# Fv variants against a Variovorax MORN repeat protein

The target was a MORN repeat variant from Variovorax.

Target sequence: MAESAARGPSCGASAVMSWTAYSRPTLRSHHQPSMPIDAELNIAEIPYESGAIRFRYARVMAPDRTRWIRHGLFVAYHENGTVASEGQYVDGKEDGPWRDLHPNGQPAAEGRYSAGRQVGAWRFWKPDGTQEPIADYGE

Starting Fv, with heavy (HC) and light (LC) chains each numbered sequentially: VH: QVQLVQSGAEVKKPGASVKVSCKAFGYSFSSYKIHWVRQAPGQGLEWVGWIYSYDGKTRYAQKFQGRVTMTRDTSISTAYMELSRLRSDDTAVYYCARSRPYIYRPLDSWGQGTMVTVSS VL: DIQMTQSPSSVSASVGDRVTIACQASQYIEYFLNWYQQRPGKAPQLLIYKADTLHSGVPSRFSGSGSGTDFTLTINSLQPEDFATYYCQQNYDETYTFGGGTKLEIK

In silico complex, binder last:
């Protein structure tokens, strides 16, 4: 199974470091602004009907404890096991660098999100590696 | 300019089959999924399924499983939907529409629609 | 199966009015909800995706909101070309389920 180095270890370690270290506000009450509470990081793995992993992503329990919110690293896979999409979510929306890949592993799209919206220049490629016209989404 | 051009209207008898085509222009056909969505006269939109033009993988709505077949020919940038064992309640306009194959992408371009009429 | 329920099924309004259309999912779908506009005799067109993001070229009088199960489409200051049928559609799973539609008519 083609698990990329960017998927699990990098994603999980980075998310845990950022969020869990600042989830105990009682330790920082005297003068520093507290970081957002990160009580529970959880890694979701969602399969295709075939059983192959479709999504793997970090999530946090909402403050009201009624739902999970995507937060941290995210990887989607093609059914052949290669990476299809990767980036991160912040509070349930895509944020920062984002990359999509064709089933053959060739890049398909690269760019950035801000709060779930594509921003700036996005590059696109055909499966054979031929670059398509750039789209610019501005800010 | 992105364009999806569909085959012309069809009149069929109950029990027959129909095959509708959707030819893509102005973008990389193999980089997208083609969806089929139908609309009976005076009714709402109903998703039939998609085909991923890259590898031909399909997903069908459960209602159509066993009666629909979606195919594509990448050499002419064309997707097809075939619906068999037609009934009068299959009378509808059939649209094709595209999406990026990556997760959670909308139907960002639509064909003009193909009217399929099933009557005695 | 994720079911999408739109309300109202029709609404009458005048040019210049503000209209809000609701869409409810049968389960949690985060923000993976899209809106389409269909003018009479035409194919649908993408209006809003990911609940609140306007598709390129869509006028700013359109806005979307919501997450989870409850979503709204708002049209501020209706124009004559806005009289159409509006559909919500989820793509949280691999399927693309549409709501029943809301027909916006001239009062």
């Amino acid at each position: 199974m083609a698990e990329s180095a960017a998927r699990g270890p990098s994603c999980g370690a980075s998310a845990v470091m950022s969020w869990t270290a600042y989830s105990r506000p009682t330790l920082r009450s005297h003068h520093q602004p507290s970081m957002p509470i990160d009580a529970e990081l959880n890694i979701a793995e969602i399969p295709y009907e075939s059983g192959a992993i479709r999504f793997r992503y970090a999530r946090v329990m909402a403050p009201d404890r009624t739902r999970w919110i995507r937060h941290g690293l995210f990887v989607a896979y093609h059914e052949n096991g290669t990476v299809a999409s990767e980036g991160q979510y912040v509070d349930g929306k895509e944020d920062g660098p984002w990359r999509d890949l064709h089933p053959n592993g060739q890049p398909a799209a690269e760019g950035r999100y801000s709060a779930g919206r594509q921003v700036g220049a996005w590059r696109f490629w055909k499966p054979d590696g031929t670059q398509e016209p750039i789209a610019d989404y501005g800010e | 300019q992105v364009q999806l051009v569909q085959s012309g209207a069809e009149v069929k008898k109950p029990g027959a089959s129909v095959k509708v085509s959707c030819k893509a222009f102005g973008y990389s056909f193999s980089s997208y999924k083609i969806h089929w969505v139908r609309q009976a006269p005076g009714q709402g939109l109903e998703w039939v399924g998609w085909i991923y033009s890259y590898d031909g993988k399909t997903r069908y709505a459960q209602k159509f499983q066993g009666r629909v077949t979606m195919t594509r020919d990448t050499s002419i940038s064309t997707a097809y939907m075939e619906l068999s064992r037609l009934r009068s309640d299959d009378t509808a306009v059939y649209y094709c529409a595209r999406s990026r194959p990556y997760i959670y992408r909308p139907l960002d371009s639509w064909g003009q629609g193909t009217m399929v009429t099933v009557s005695s | 199966d994720i079911q999408m329920t739109q309300s109202p099924s029709s609404v009458s309004a005048s040019v210049g009015d503000r209209v809000t259309i609701a869409c409810q999912a049968s389960q949690y779908i985060e923000y993976f909800l899209n809106w389409y506009q269909q003018r009479p005799g035409k194919a649908p067109q993408l209006l809003i995706y990911k609940a609140d993001t306007l598709h390129s070229g869509v006028p700013s009088r359109f806005s979307g909101s919501g997450s989870g199960t409850d979503f709204t489409l708002t049209i501020n200051s209706l124009q004559p070309e806005d009289f159409a049928t509006y559909y919500c559609q989820q793509n949280y799973d691999e399927t693309y389920t549409f709501g029943g539609g809301t027909k916006l008519e001239i009062k």

All structures and binding effects described here came from computation rather than measurement.

## Round 1: LC T53I

Predicted affinity rose with LC T53I in CDR-L2. The threonine had only grazed target G116, whereas isoleucine rested against both G116 and R117. A larger, nonpolar side chain probably covered this loop better. Although HC R59 lost its salt bridge to target E49, the variant became the parent sequence.

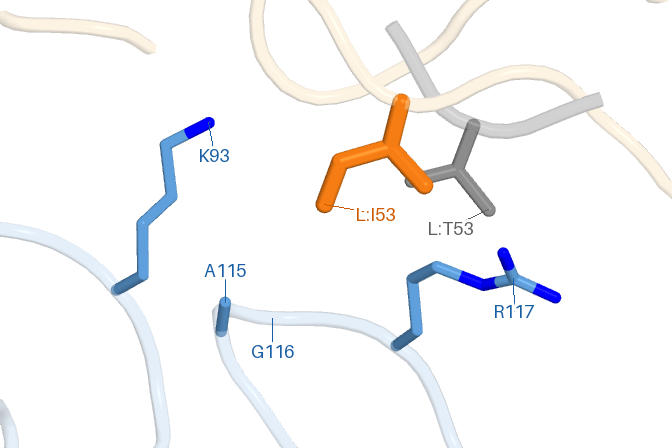
LC T53I near target G116 and R117, with the old side chain gray, the new one orange and target residues blue. Here and below, any dashes link polar atoms that lie close in one sampled model; only those that persist from model to model count as bonds in the text.

## Round 2: HC Y54N

HC Y54N in CDR-H2 was computed to be unfavorable and was dropped. Tyrosine had lain against target P103 and P127, while asparagine made only faint contact with P127. Aromatic rings pair well with proline, and the small amide likely could not replace that surface.

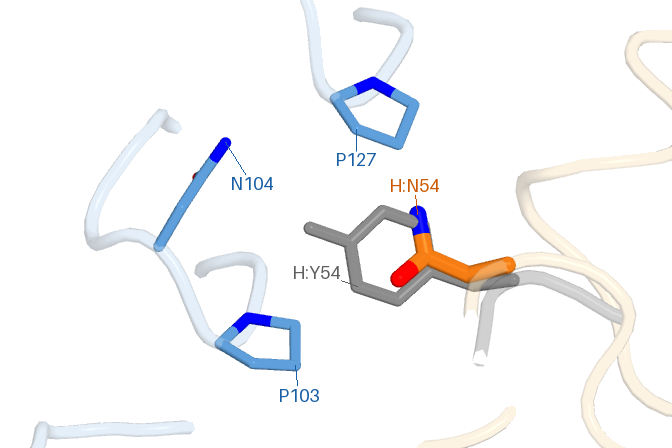
HC Y54N beside target P103, N104 and P127.

## Round 3: LC K50Y

The CDR-L2 mutation LC K50Y was predicted to impair binding and was not kept. Lysine had formed a salt bridge with target E94 and a hydrogen bond to the target G116 backbone. Tyrosine still touched and hydrogen-bonded to target E94, but could not pair with its charge, a plausible cause of the decline. The pose also shifted, creating some HC contacts while breaking others, including the hydrogen bond from HC Y104 to target R70.

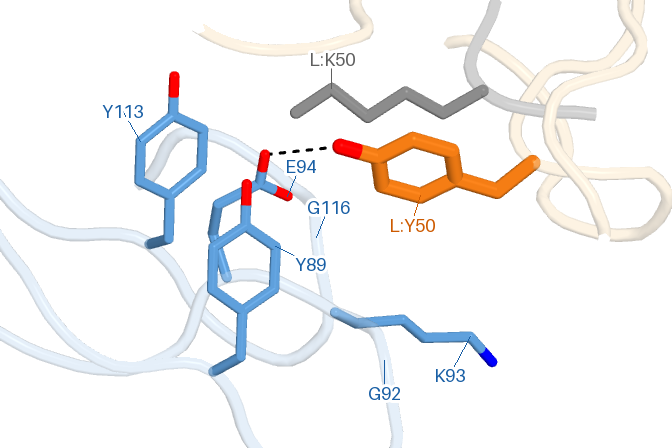
LC K50Y with target K93, E94 and G116.

## Round 4: HC R100L

HC R100L in CDR-H3 gave a predicted loss, leaving the parent sequence unchanged. Arginine had leaned on target F124, but leucine found no lasting partner. Reach, or the flat guanidinium group, may have mattered more than hydrophobicity beside this ring.

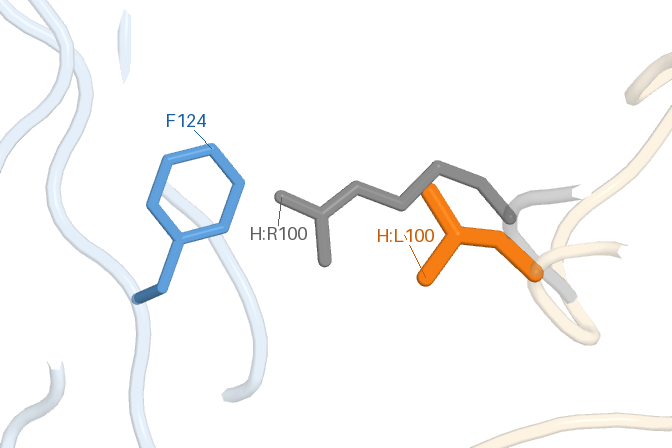
HC R100L and target F124.

## Round 5: LC Y49H

Predicted binding was about the same with the framework mutation LC Y49H, which was not adopted. Tyrosine had skimmed target G116, R117 and Q118, and histidine made no consistent contact. Those marginal touches apparently contributed little.

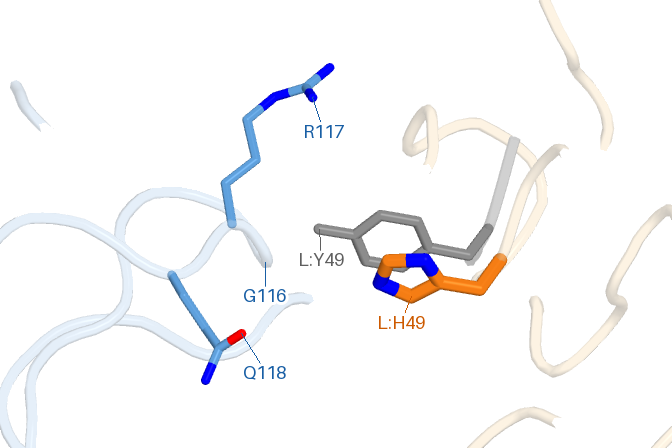
LC Y49H near target G116, R117 and Q118.

## Round 6: HC S31L

With HC S31L in CDR-H1, predicted binding was weaker, so serine stayed. It had brushed target H102, W125, K126, P127 and E132, whereas leucine pressed against target H102, A108 and F124. HC R100 also gained a salt bridge to target D100, and HC Y102 met target H78. These added contacts did not explain the decline.

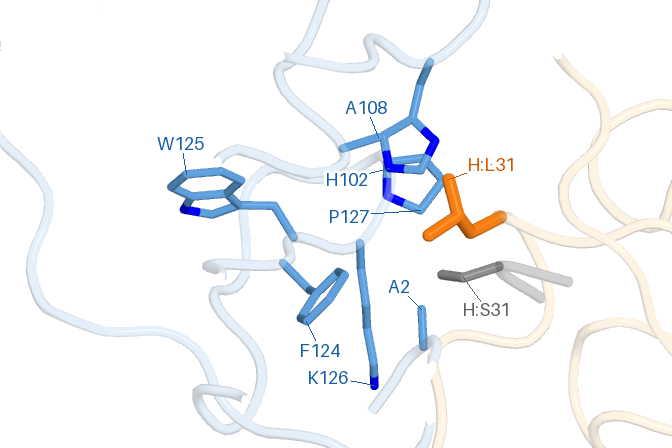
HC S31L among target H102, A108, F124 and P127.

## Round 7: LC E94W

LC E94W in CDR-L3 was computed to be roughly neutral and was set aside. Glutamate had formed a salt bridge with target R54, while tryptophan only grazed target E49 and R54. The bridge from HC K57 to target E79 also disappeared, suggesting that neither charge pair was essential.

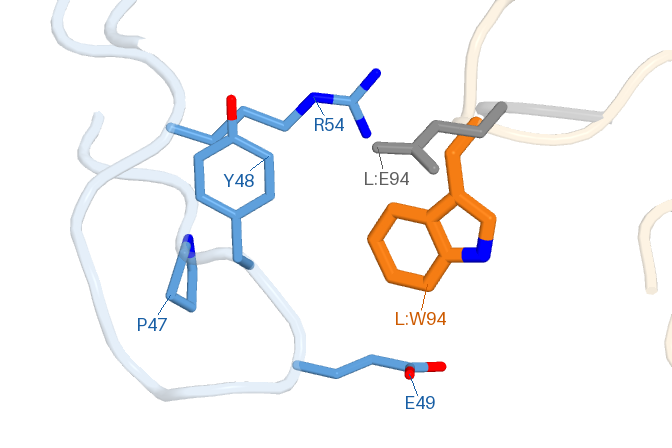
LC E94W beside target Y48, E49 and R54.

## Round 8: LC E30W

Predicted affinity fell with LC E30W in CDR-L1, and the mutation was discarded. A salt bridge to target R70 gave way to packing against target Y57 and R70, and LC Y31 lost its packing with target G92. The arginine seemed better served here by an opposite charge than by a bulky ring.

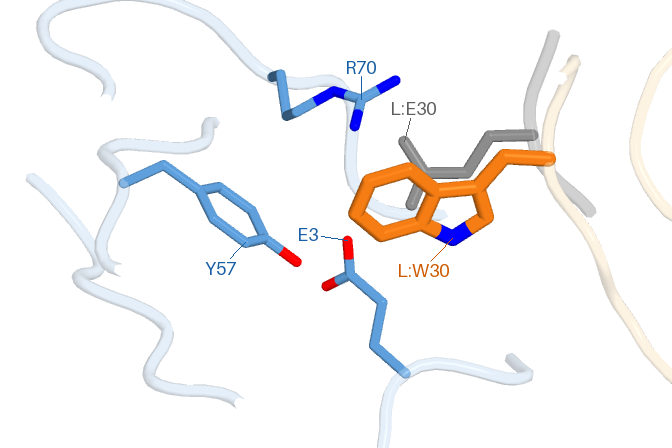
LC E30W with target Y57 and R70.

## Round 9: HC I103P

HC I103P in CDR-H3 produced a large predicted gain and entered the parent sequence. Isoleucine had contacted F55 and F74 on the target's strands; proline kept F55 and met A76 instead of F74. Neighboring HC Y102 gained contact with target L101, while HC R105 lost a hydrogen bond to target Y113. Proline restricts the backbone, so it may have held the loop in a shape that fitted the strands while still offering a compact nonpolar surface.

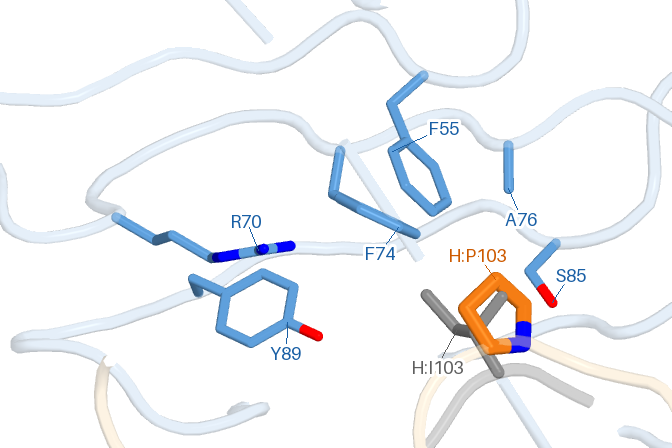
HC I103P facing target F55, F74 and A76.

## Round 10: HC S30T

HC S30T in CDR-H1 left predicted affinity essentially level and was not retained. Both side chains scarcely reached target P127, so the extra methyl group seemed to add little. A hydrogen bond from LC Y28 to the target W68 backbone vanished without evident cost.

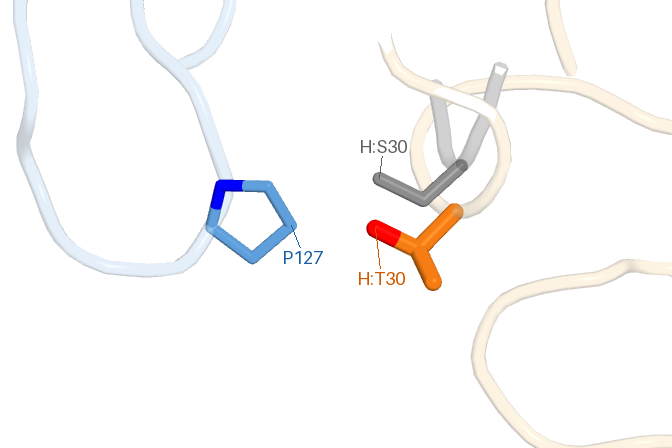
HC S30T near target P127.

## Round 11: LC T95P

LC T95P in CDR-L3 was predicted to improve binding and was carried forward. Neither residue engaged the target consistently, and adjacent LC E94 lost its packing and salt bridge with target R54. The contacts therefore did not account for the gain, though a stiffer loop was one possibility.

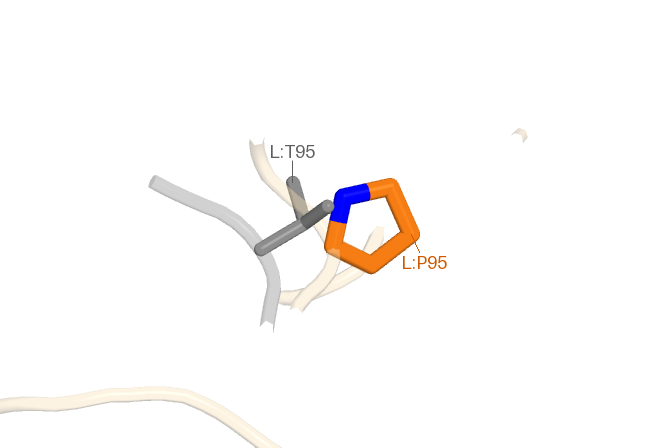
LC T95P, with no target residue close enough to be drawn.

## Round 12: HC R105S

Predicted affinity fell sharply with HC R105S in CDR-H3, so the parent sequence stood. Arginine had formed a salt bridge with target D100, whereas serine held no contact. The pose moved, and HC Y102 came away from target A84 and L101, although HC Y54 gained a hydrogen bond to target N104. The bridge may have anchored the surrounding loop.

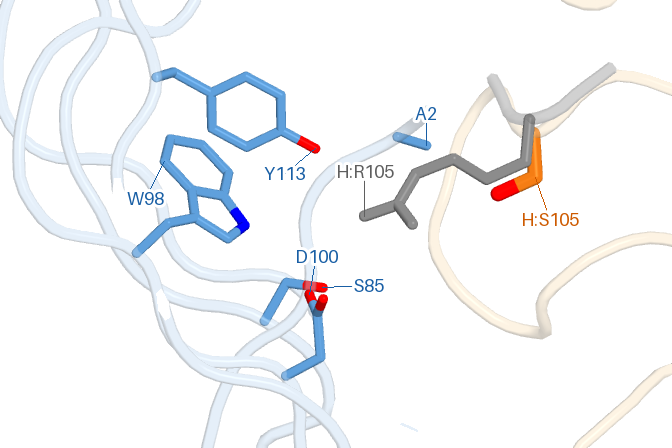
HC R105S with target W98, D100 and Y113.

## Round 13: HC R105P

At the same position, HC R105P was computed to be strongly unfavorable and was rejected. Proline offered no contact in place of the bridge to target D100, and the pose shifted again. HC P103 picked up target F74, but HC Y102 lost its hold on target L101, and LC E30 its packing with target R70. Rigidity apparently could not substitute for a long, charged side chain.

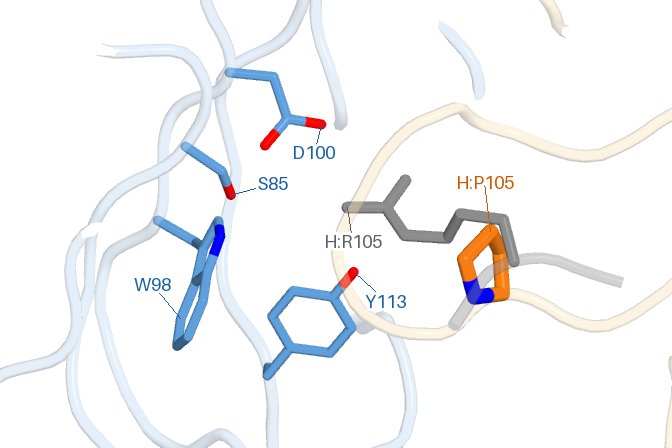
HC R105P near target S85, W98, D100 and Y113.

## Round 14: LC E94G

LC E94G in CDR-L3 made no appreciable difference to predicted binding and was left out. In this parent sequence the glutamate already lacked a stable target contact, as did glycine. Together with the tryptophan result, this suggested a tolerant position.

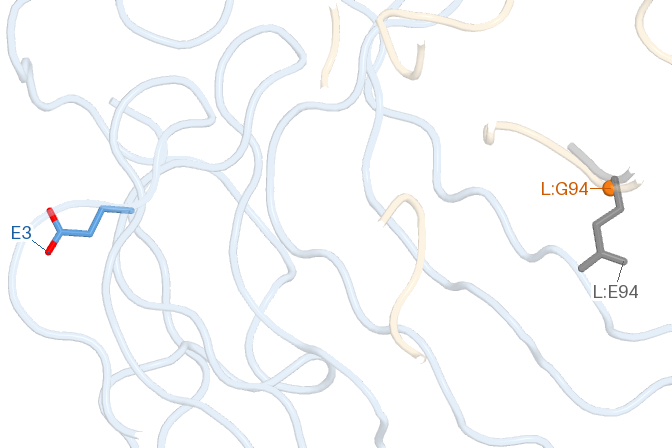
LC E94G and target E3.

## Round 15: HC Y102F

Predicted affinity held about steady with HC Y102F in CDR-H3, and tyrosine was kept. Phenylalanine preserved the packing against target A84, D100 and L101 and added A108, but could not hydrogen-bond to the L101 backbone. The ring probably supplied most of this residue's value.

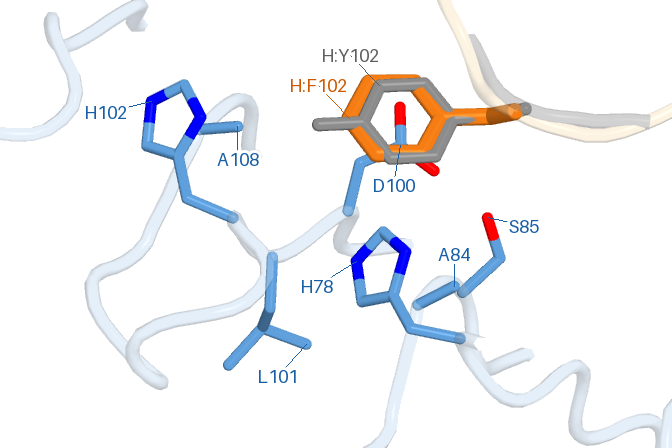
HC Y102F among target A84, D100, L101 and A108.

## Round 16: LC Y31H

The computed effect of LC Y31H in CDR-L1 was negligible, and the parent sequence remained. Tyrosine had lain against target G92 and K93 and hydrogen-bonded to the G92 backbone and target E94. Histidine merely brushed G92. The contacts left unexplained why giving up so much cost so little.

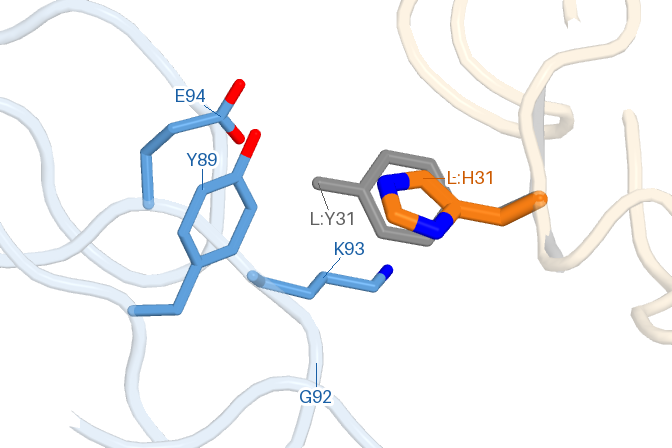
LC Y31H beside target G92, K93 and E94.

## Round 17: HC R105A

HC R105A in CDR-H3 brought a large predicted loss and was not kept. The bridge to target D100 disappeared and HC Y102 parted from target A84 and L101; new contacts between HC Y54 and target N104 did not compensate. Alanine, serine and proline all lacked arginine's charge and reach, the likeliest common cause of their results.

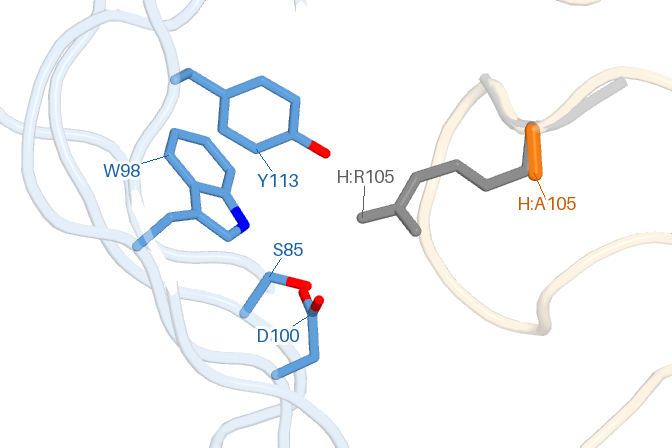
HC R105A facing target W98, D100 and Y113.

## The resulting design and the target's preferences

The best design was the round 11 variant, combining LC T53I, HC I103P and LC T95P. Its predicted binding was far stronger than that of the starting Fv, and its interface was modelled with confidence.

Final sequence: VH: QVQLVQSGAEVKKPGASVKVSCKAFGYSFSSYKIHWVRQAPGQGLEWVGWIYSYDGKTRYAQKFQGRVTMTRDTSISTAYMELSRLRSDDTAVYYCARSRPYPYRPLDSWGQGTMVTVSS VL: DIQMTQSPSSVSASVGDRVTIACQASQYIEYFLNWYQQRPGKAPQLLIYKADILHSGVPSRFSGSGSGTDFTLTINSLQPEDFATYYCQQNYDEPYTFGGGTKLEIK

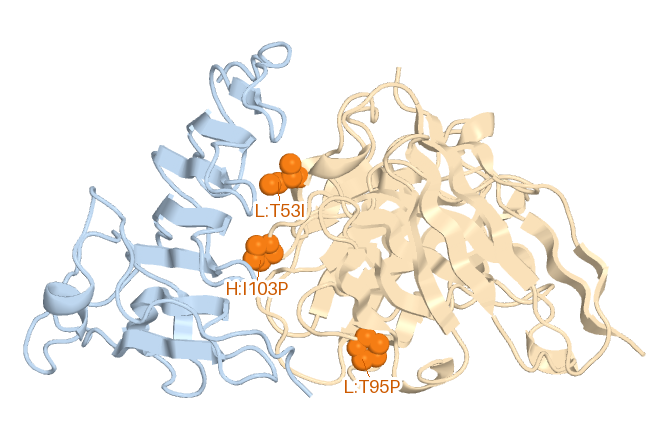
The final complex, with the target pale blue, the binder pale orange and side chains differing from the start as orange spheres.

The predictions favored a CDR-H3 fitted to the target's strands: a long, positive side chain at HC R105 for target D100, a compact proline at HC 103 against target F55 and A76, and arginine at HC 100 beside target F124. Either tyrosine or phenylalanine served at HC 102. HC Y104 contacted target F55 and R70 but was never varied.

Around that loop, they favored an aromatic HC Y54 against target P103 and P127, a negative LC E30 for target R70, and a positive LC K50 for target E94. Nonpolar LC I53 suited target G116 and R117, while LC P95 seemed to help indirectly. HC 30 and LC 31, 49 and 94 tolerated the mutations tried without predicted benefit.

Above all, the predictions argued against removing HC R105. They also disfavored trading the LC 30 or LC 50 charges for aromatic rings, replacing the HC Y54 ring with a small polar group, and placing leucine at HC 31 or HC 100.